Mutating a nanobody against an (S)-ureidoglycine aminohydrolase cupin domain

A tryptophan on a beta strand was the most distinctive residue of this site, accompanied by leucine, tyrosine and isoleucine side chains and a scattering of charged ones. The target was an (S)-ureidoglycine aminohydrolase cupin domain-containing protein from Pseudomonadota, and the binder was a nanobody (VHH). Nothing here was measured; every structure and every effect on binding was computed.

Target sequence: MQPIHFKLEGDAQFGEAKPLGKPVGVPIAQARLALNEEVPQADIGFWECTVGSFEREIMQAEYSYFLKGAGRFTPVGGETIEFKAGDSMYFSANTHGVWEVDEPVCKTYVIFKDSAQ

Starting nanobody: QVQLQESGGGLVQAGGSLRLSCTTSGFTHSTYVLSWFRQAPGEEREFVGEIGWDGRYTRYADSVKGRFTISRDNAKNTFYLQMNSLKTEDTAVYYCARYNDLFGYQPTAEAYDPWGQGTQVTVSS

Predicted starting complex, target first:
């Protein structure tokens, strides 16, 4: 079975920027996706996000590694987590919270299709 | 090119039931959400309900809660809208559409890609 080679080389690989839903104040963050691939158990790709704050429900369990950026995530009923480039995060399915992006983010993600985690 | 195709529409008496299907052709990422909309003549498209890829997330418009249920058949790449206790007000063309959740909750209409062609549901008194 041939491995999938994810090689992020630059801006041209990203799709159209779109505003994040449920923004909190201004500026309204924009997101773009690159190299999005589905494999039997997961969706894998790259996600960029500009400065801004927004509510999000993370419907499926997710592991993310931050290549660039800084900010924080506050889960409903939980404590704020500050993140920066070099950090990773795991979100269980149905995590609801607020993202606050202070410096533009680029992260790679693995979203688990059949995982309760 | 991903396409969505609705089927199962028809004529039904008030109080009856009908099940619509939405079949996707092509690759569907698990980050998508499938939504059902409806449009009566002269009206704007109205949100009916939606379901996440793994079937655990669902949401419904107040006008259909308790009467309509959205479900998924993973083996067939098919989603269903089960409509029970139908009313004449439910008469409309029903559409399925999808959006990518990586762009967040409650997207604008332009974020849905693609839309199905629609299937007519007519509820007679």
């Amino acid at each position: 079975m041939q491995p999938i080679h994810f090689k992020l080389e630059g801006d041209a690989q990203f799709g159209e920027a779109k505003p994040l839903g449920k923004p909190v104040g201004v500026p309204i963050a924009q997101a773009r996706l690159a190299l999005n691939e589905e494999v039997p158990q997961a969706d894998i790709g790259f996600w960029e996000c500009t400065v801004g704050s927004f509510e999000r429900e993370i419907m499926q369990a997710e592991y993310s590694y931050f290549l660039k950026g800084a900010g924080r995530f506050t889960p409903v009923g939980g404590e704020t987590i500050e993140f920066k480039a070099g950090d990773s995060m795991y979100f269980s399915a149905n995590t609801h919270g607020v993202w606050e992006v202070d410096e533009p983010v680029c992260k790679t993600y693995v979203i688990f299709k059949d995982s309760a985690q | 090119q991903v396409q969505l195709q609705e089927s199962g529409g028809g004529l039904v008496q008030a109080g009856g039931s009908l099940r619509l299907s939405c079949t996707t052709s092509g690759f569907t990422h698990s980050t998508y959400v499938l939504s059902w909309f409806r449009q009566a003549p002269g009206e704007e498209r109205e949100f009916v309900g939606e379901i996440g890829w793994d079937g655990r997330y669902t949401r419904y418009a107040d006008s259909v809660k308790g009467r309509f249920t959205i479900s998924r058949d993973n083996a067939k790449n098919t989603f269903y809208l089960q409509m029970n206790s139908l009313k004449t007000e439910d008469t409309a063309v029903y559409y399925c559409a999808r959006y990518n959740d990586l762009f967040g909750y409650q997207p604008t209409a332009e974020a849905y890609d693609p839309w199905g062609q629609g299937t007519q549901v007519t509820v007679s008194s």

Numbering ran sequentially along each chain, with no antibody scheme. In the starting model, Leu102 in the binder's CDR3 nestled against that tryptophan, Trp47, while its neighbour Phe103 lay against target Lys18, Ala31 and Leu33. In CDR1, His29 and Ser30 hydrogen-bonded to target Asp43. Each mutant was built from the best nanobody so far, the incumbent, and compared with it.

Tyr105Ala, in CDR3, was predicted to diminish binding sharply. The tyrosine had rested against target Lys22, and with alanine the nanobody could not be placed reliably. A lone methyl group was probably too small to supply the packing needed here.

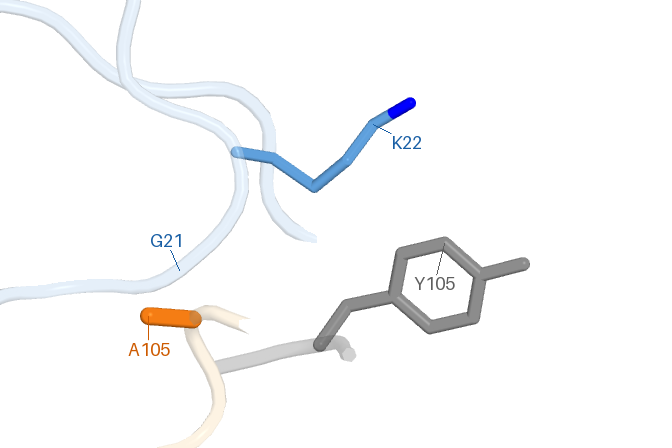
Tyr105Ala near target Gly21 and Lys22, with the old side chain gray, the new one orange and target residues blue. These views use one predicted model apiece and draw its polar contacts as dashes; a bond that most other predictions lack is treated as absent in the text.

Phe27Arg, Tyr99Leu and Leu102Ile together made predicted binding much weaker. Phe27 had touched target Glu38, Tyr99 had no lasting contact, and Leu102 had fitted among target Leu33, Trp47, Tyr109 and Ile111, with its backbone hydrogen-bonded to Trp47. No trustworthy complex emerged. Isoleucine branches closer to the backbone and may have suited that hydrophobic patch poorly, though it was not tested alone.

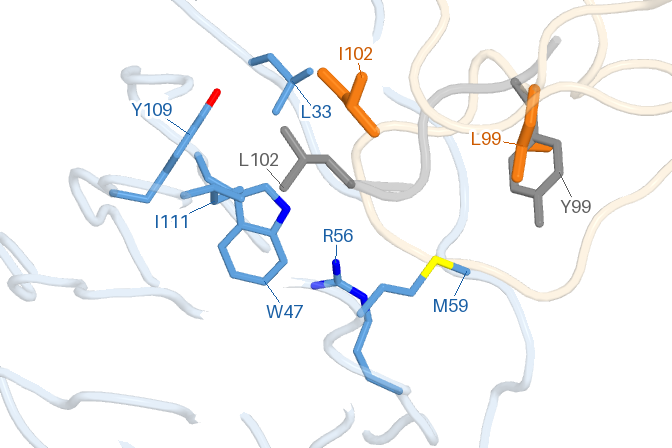
Leu102Ile and Tyr99Leu with target Leu33, Trp47, Tyr109 and Ile111.

Thr28Lys, His29Gly and Ser30Asp, all in CDR1, were predicted to be more or less harmless, and the incumbent stayed. Lys28 gained a salt bridge to target Glu37 and a hydrogen bond to the Asn36 backbone, while Gly29 gave up the histidine's bonds to target Asn36 and Asp43. Asp30 held Asp43 only through its backbone and put a negative charge near target Glu38. Gains and losses plausibly cancelled.

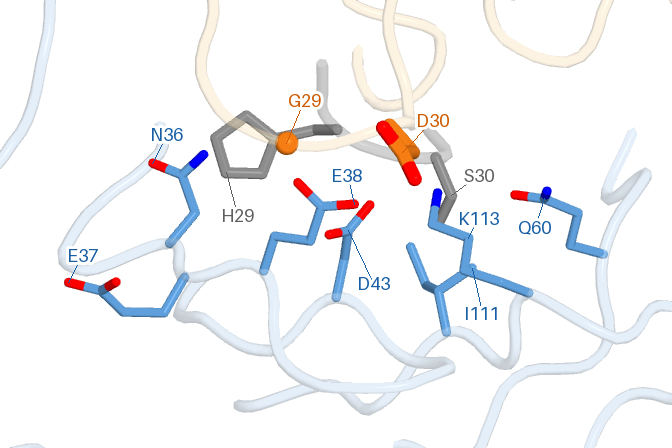
Ser30Asp and His29Gly with target Asn36, Glu37, Glu38 and Asp43.

Tyr105Ile was predicted to boost binding, and this mutant became the incumbent. Isoleucine kept the contact with target Lys22 and added one with Glu57. Both have methylene groups behind their charged tips, and a compact aliphatic side chain may have fitted against those better than a flat ring.

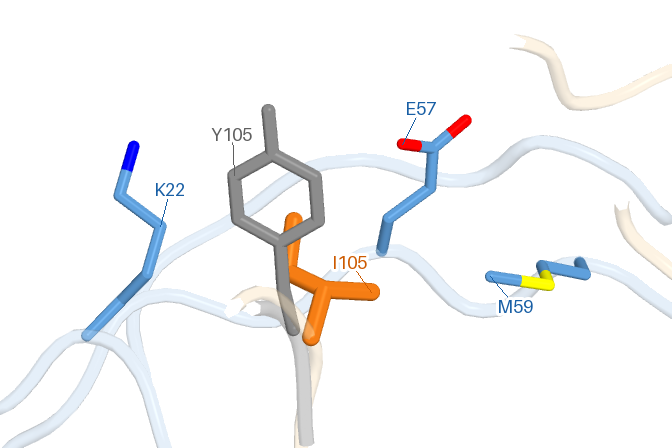
Tyr105Ile with target Lys22, Glu57 and Met59.

Val33Ala, Leu102Ile and Gln106Asp were predicted to be very harmful as a set, leaving no dependable binding mode. Val33 had leaned on target Met59 and Gln106 on target Lys22, so packing changed in several places at once. A second setback involving Ile102 raised suspicion of it without isolating its effect.

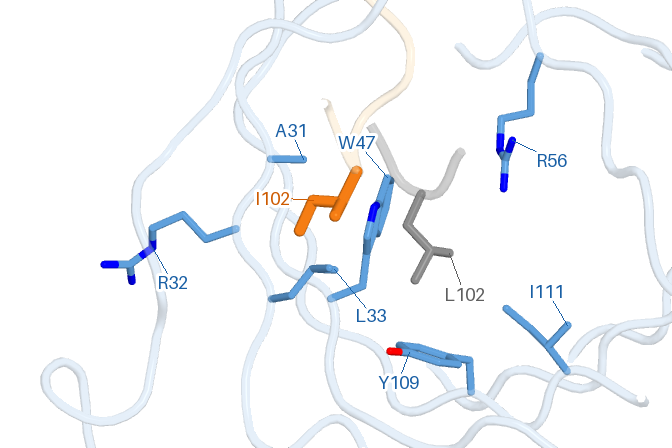
Leu102Ile among target Leu33, Trp47, Tyr109 and Ile111.

Asp101Ser, in CDR3, left predicted binding essentially unchanged and was not adopted. Serine lost the salt bridge to target Arg56 but retained the backbone hydrogen bond to it and the packing against Met59. Elsewhere, binder Ser30 lost its backbone bond to Asp43, and Leu102 its packing against Trp47. The negative charge at 101 appeared dispensable.

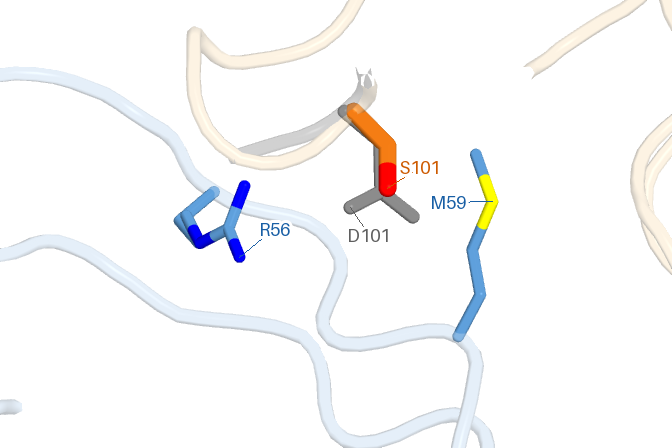
Asp101Ser beside target Arg56 and Met59.

With Phe27Lys, Asp54Asn and Ala111Gly, predicted binding was stronger, and all three were carried forward. In CDR2, Asn54 hydrogen-bonded to target Asp114, which the aspartate had only grazed. Lys27 gave up packing against target Glu38 and just brushed Glu37, while binder position 111 lost a faint contact with target Lys18. A less negative binder may have suited these acidic patches, but no single mutation could be credited.

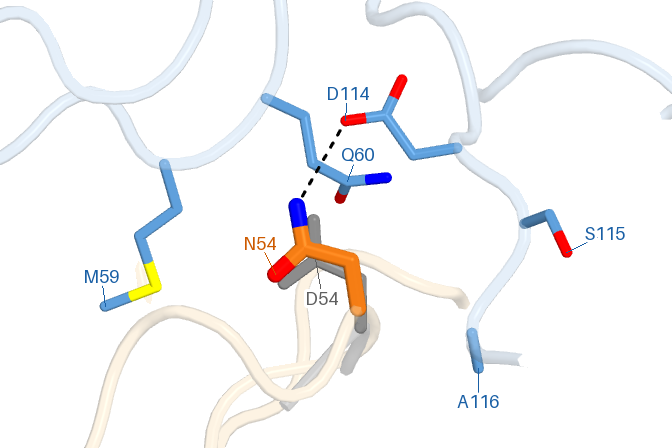
Asp54Asn with target Gln60, Asp114 and Ser115.

His29Tyr, Arg56Asn and Gly104Leu greatly diminished predicted binding, and the modelled complex became unreliable. His29 had bonded to target Asp43, and the binder's own Arg56 had formed a salt bridge with target Asp114. Gly104 had skimmed target Leu20, Gly21 and Arg56, where a leucine might have lacked room. Any of the three could have been responsible.

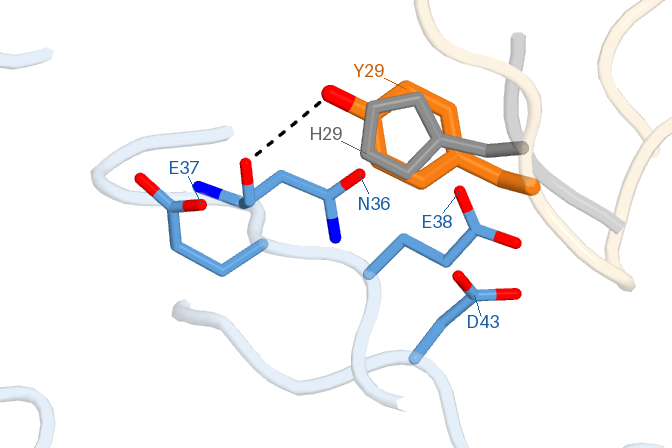
His29Tyr with target Asn36, Glu37, Glu38 and Asp43.

Asn54Leu alone was predicted to be severely harmful. Leucine could not reproduce the asparagine's hydrogen bond to target Asp114, and it put a bulky nonpolar group beside a carboxylate. That mismatch was a plausible cause, although there was no credible bound structure to check it against.

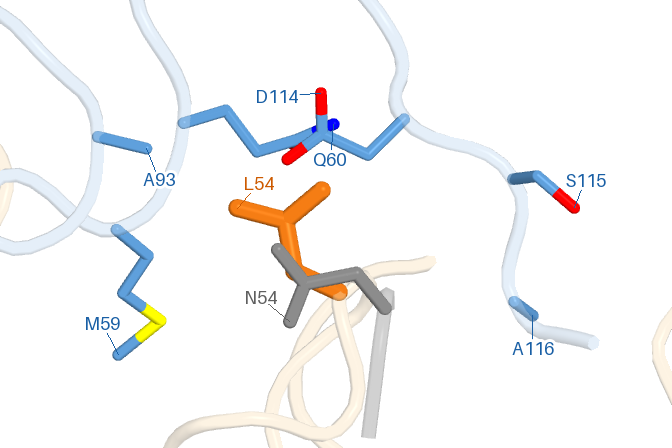
Asn54Leu with target Gln60, Asp114 and Ser115.

The mutant carrying His29Ser, Trp53Tyr and Pro107Asp had far weaker predicted binding and no well-defined placement. His29 had contacted target Glu37, Glu38 and Asp43, and Trp53 in CDR2 had lain against target Lys113. Pro107 had no stable partner but may have stiffened CDR3. Lost contact area and altered loop shape were both possible explanations.

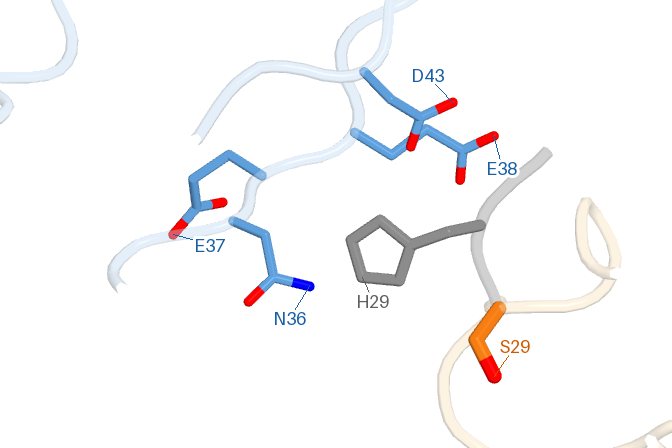
His29Ser near target Asn36, Glu37, Glu38 and Asp43.

Combining His29Tyr, Ser30Asn and Asn100Met was predicted to diminish binding drastically. Ser30 had hydrogen-bonded to target Asp43 and Gln60, whereas Asn100 had scarcely reached target Leu33. Enlarging both 29 and 30 may have crowded the polar network around Asp43, but the mutant's position on the target was too uncertain to tell.

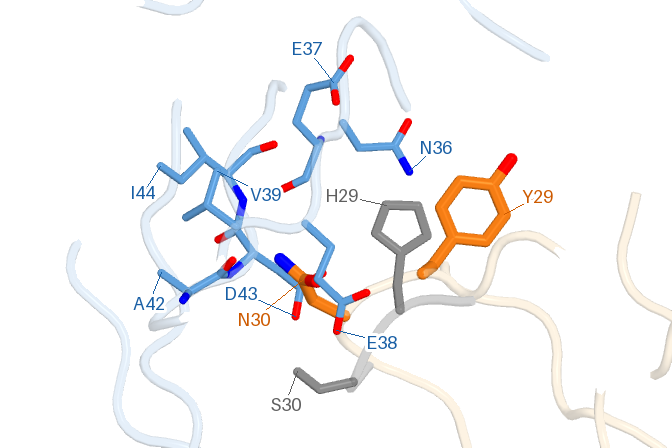
Ser30Asn and His29Tyr with target Asn36, Glu38 and Asp43.

Ser30Lys, Trp53Lys and Phe103Trp made predicted binding far weaker, with no convincing complex. Both lysines replaced residues that had touched target Lys113, so charge repulsion was a reasonable suspect. Tryptophan may also have been too large for the place of Phe103, which had combined its packing with a backbone-to-backbone hydrogen bond to target Gly21.

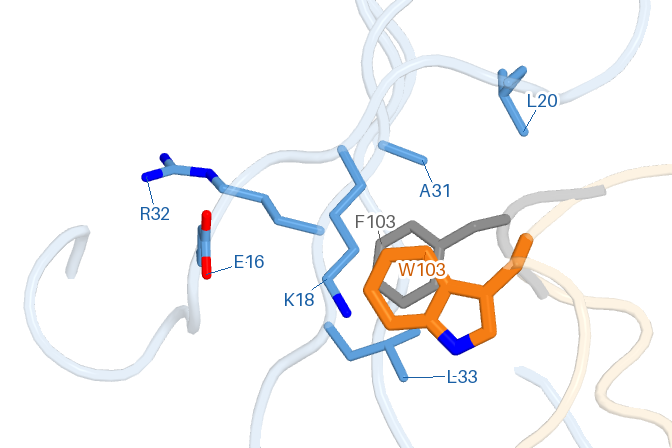
Phe103Trp with target Lys18, Ala31 and Leu33.

Asn54Ser, Arg56Ser and Asp101Ser were predicted to be helpful together and gave the new incumbent. Both CDR2 links to target Asp114 disappeared: Ser54 had no persistent contact, and Ser56 only grazed target Asn94. Ser101 preserved the backbone bond to target Arg56 and the packing against Met59, and binder Ser30 gained a backbone bond to target Glu38. These contacts did not readily explain the improvement, but the Asp114 links were apparently optional.

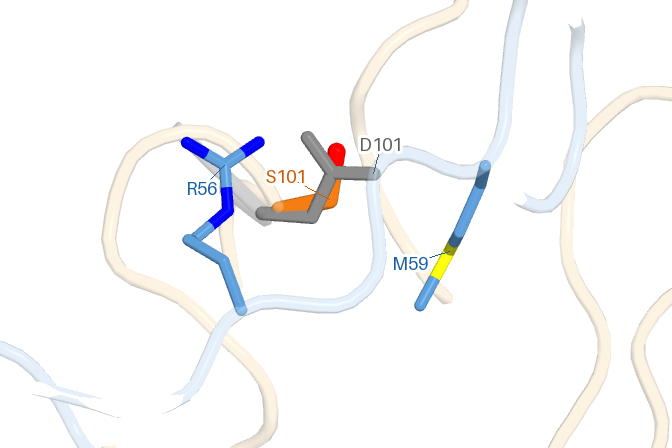
Asp101Ser with target Arg56 and Met59.

Leu102Trp, Phe103Tyr and Pro107Leu brought a large drop in predicted binding. The first two enlarged side chains that had shared target Leu33, and the third removed a proline that by then rested on target Gly21. The hydrophobic patch may have been overfilled, though no reliable arrangement was available to show it.

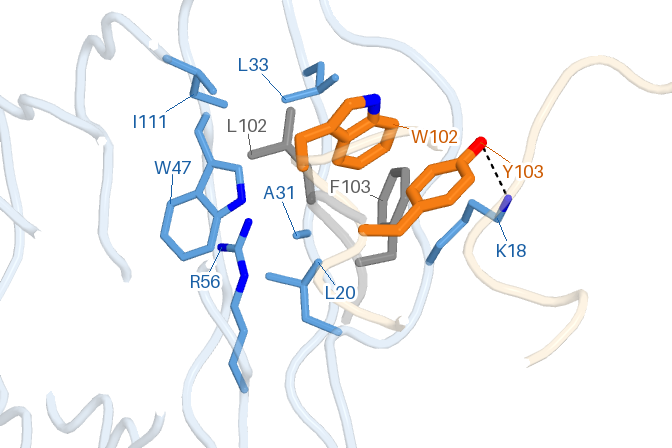
Leu102Trp and Phe103Tyr with target Lys18, Leu33, Trp47 and Ile111.

Ile105Tyr, a return to the starting residue, was predicted to diminish binding. In this incumbent the isoleucine sat against target Glu57 and Met59, whereas tyrosine touched only Lys22. Binder Ser101 also lost its contact with Met59, and a new bond from binder Lys27 to the target's Asn36 backbone did not compensate. This suggested that packing toward Glu57 and Met59 was worth more than Lys22 alone.

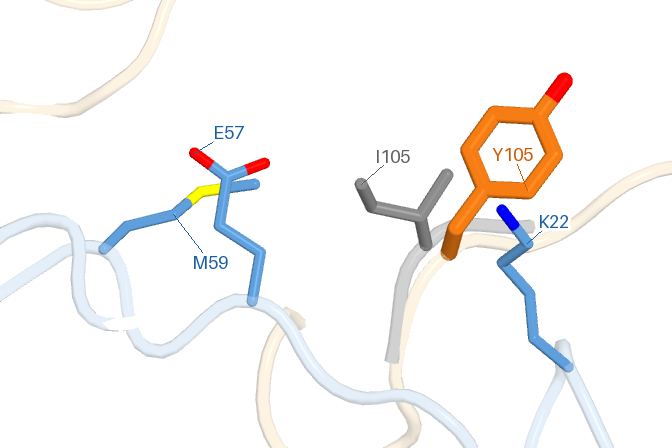
Ile105Tyr with target Lys22, Glu57 and Met59.

Ser30Ala, Phe103Val and Ile105Leu were predicted to be highly harmful, and the nanobody found no settled place on the target. Alanine lacked the hydroxyl that had bonded to target Asp43 and Gln60, valine was probably too short to cover target Lys18, Ala31 and Leu33, and leucine reshaped the side chain facing target Glu57 and Met59. Their effects could not be separated.

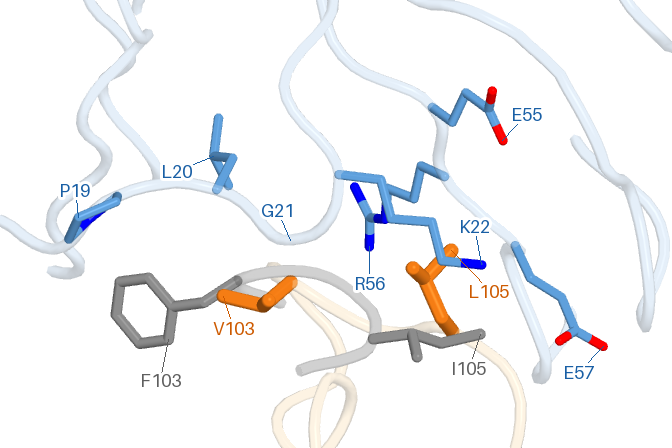
Phe103Val and Ile105Leu with target Leu20, Gly21, Lys22 and Glu57.

With His29Ser, Ile105Tyr and Pro107Asp, predicted binding was weaker. Ser29 lost the hydrogen bonds to target Asn36 and Asp43, Tyr105 again reached only Lys22, and Asp107 merely brushed target Gly21 and Lys22. Binder Ser30 also lost its bond to Glu38, and Ser101 its packing against Met59. Since the tyrosine had been unfavorable alone, the cost of the other two remained unclear.

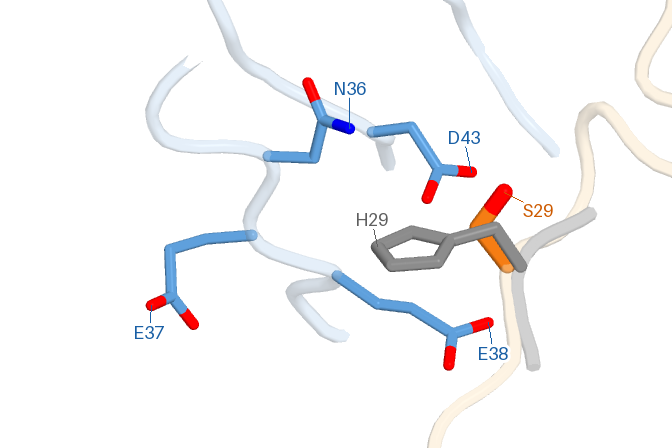
His29Ser with target Asn36, Glu37, Glu38 and Asp43.

Thr31Leu, Ser101Tyr and Ile105His were predicted to diminish binding. Leu31 kept the threonine's contacts with target Asp43 and Ile111, while Tyr101 packed more widely and added hydrogen bonds to the backbone of target Met59 and Gln60. However, His105 traded target Glu57 and Met59 for Lys22, and binder His29 and Ser30 lost contacts along target Asn36 to Glu38. Those losses may have outweighed the gains.

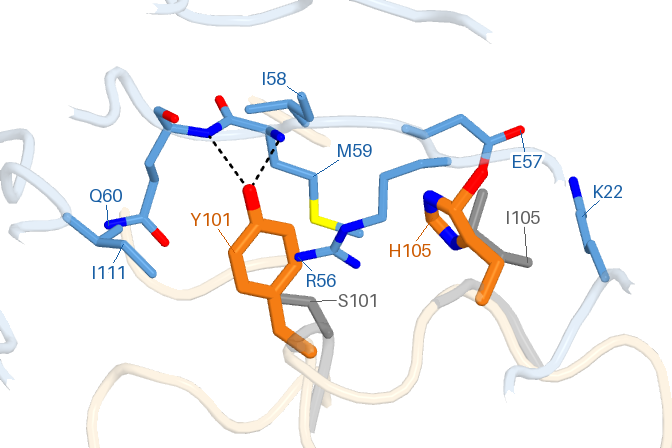
Ser101Tyr and Ile105His with target Lys22, Arg56, Glu57, Met59 and Gln60.

The best nanobody overall differed from the start by Phe27Lys, Asp54Ser, Arg56Ser, Asp101Ser, Tyr105Ile and Ala111Gly. Its predicted binding was far stronger than the starting nanobody's, and its interface was modelled with confidence.

Final nanobody: QVQLQESGGGLVQAGGSLRLSCTTSGKTHSTYVLSWFRQAPGEEREFVGEIGWSGSYTRYADSVKGRFTISRDNAKNTFYLQMNSLKTEDTAVYYCARYNSLFGIQPTAEGYDPWGQGTQVTVSS

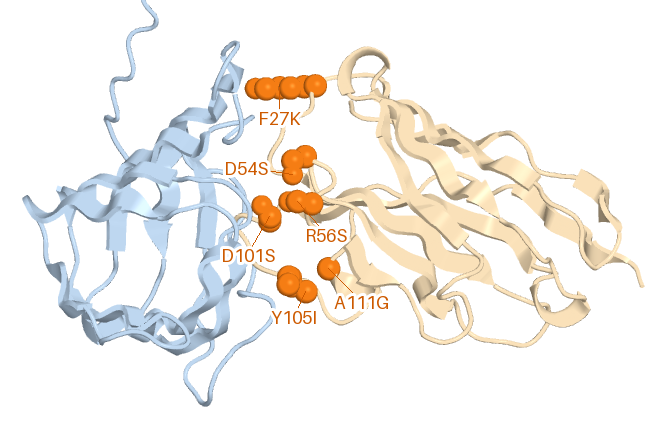
The whole final complex, with the target pale blue, the binder pale orange and side chains that differ from the start as orange spheres.

The predictions favored a binder anchored by CDR3, with Leu102 among target Leu33, Trp47, Tyr109 and Ile111, and Phe103 against target Lys18, Ala31 and Leu33. Every mutant that altered either fared far worse, though always alongside other mutations. The clearest single preference was at 105, where isoleucine reached target Glu57 and Met59 and outranked tyrosine, which in turn far outranked alanine. Position 101 held target Arg56 through its backbone and needed no charge.

Around that core, the predictions favored the polar pair His29 and Ser30 at target Asp43, although one rearranged CDR1 did about as well, and small neutral polar residues at binder 54 and 56. The best nanobody also kept Trp53 against target Lys113, Val33 and Tyr57 against target Met59, and Pro107 against target Gly21. The predictions argued against a bulky nonpolar residue at 54 and, more tentatively, against tyrosine at 29, lysines facing target Lys113, and any change of size or branching at 102 and 103.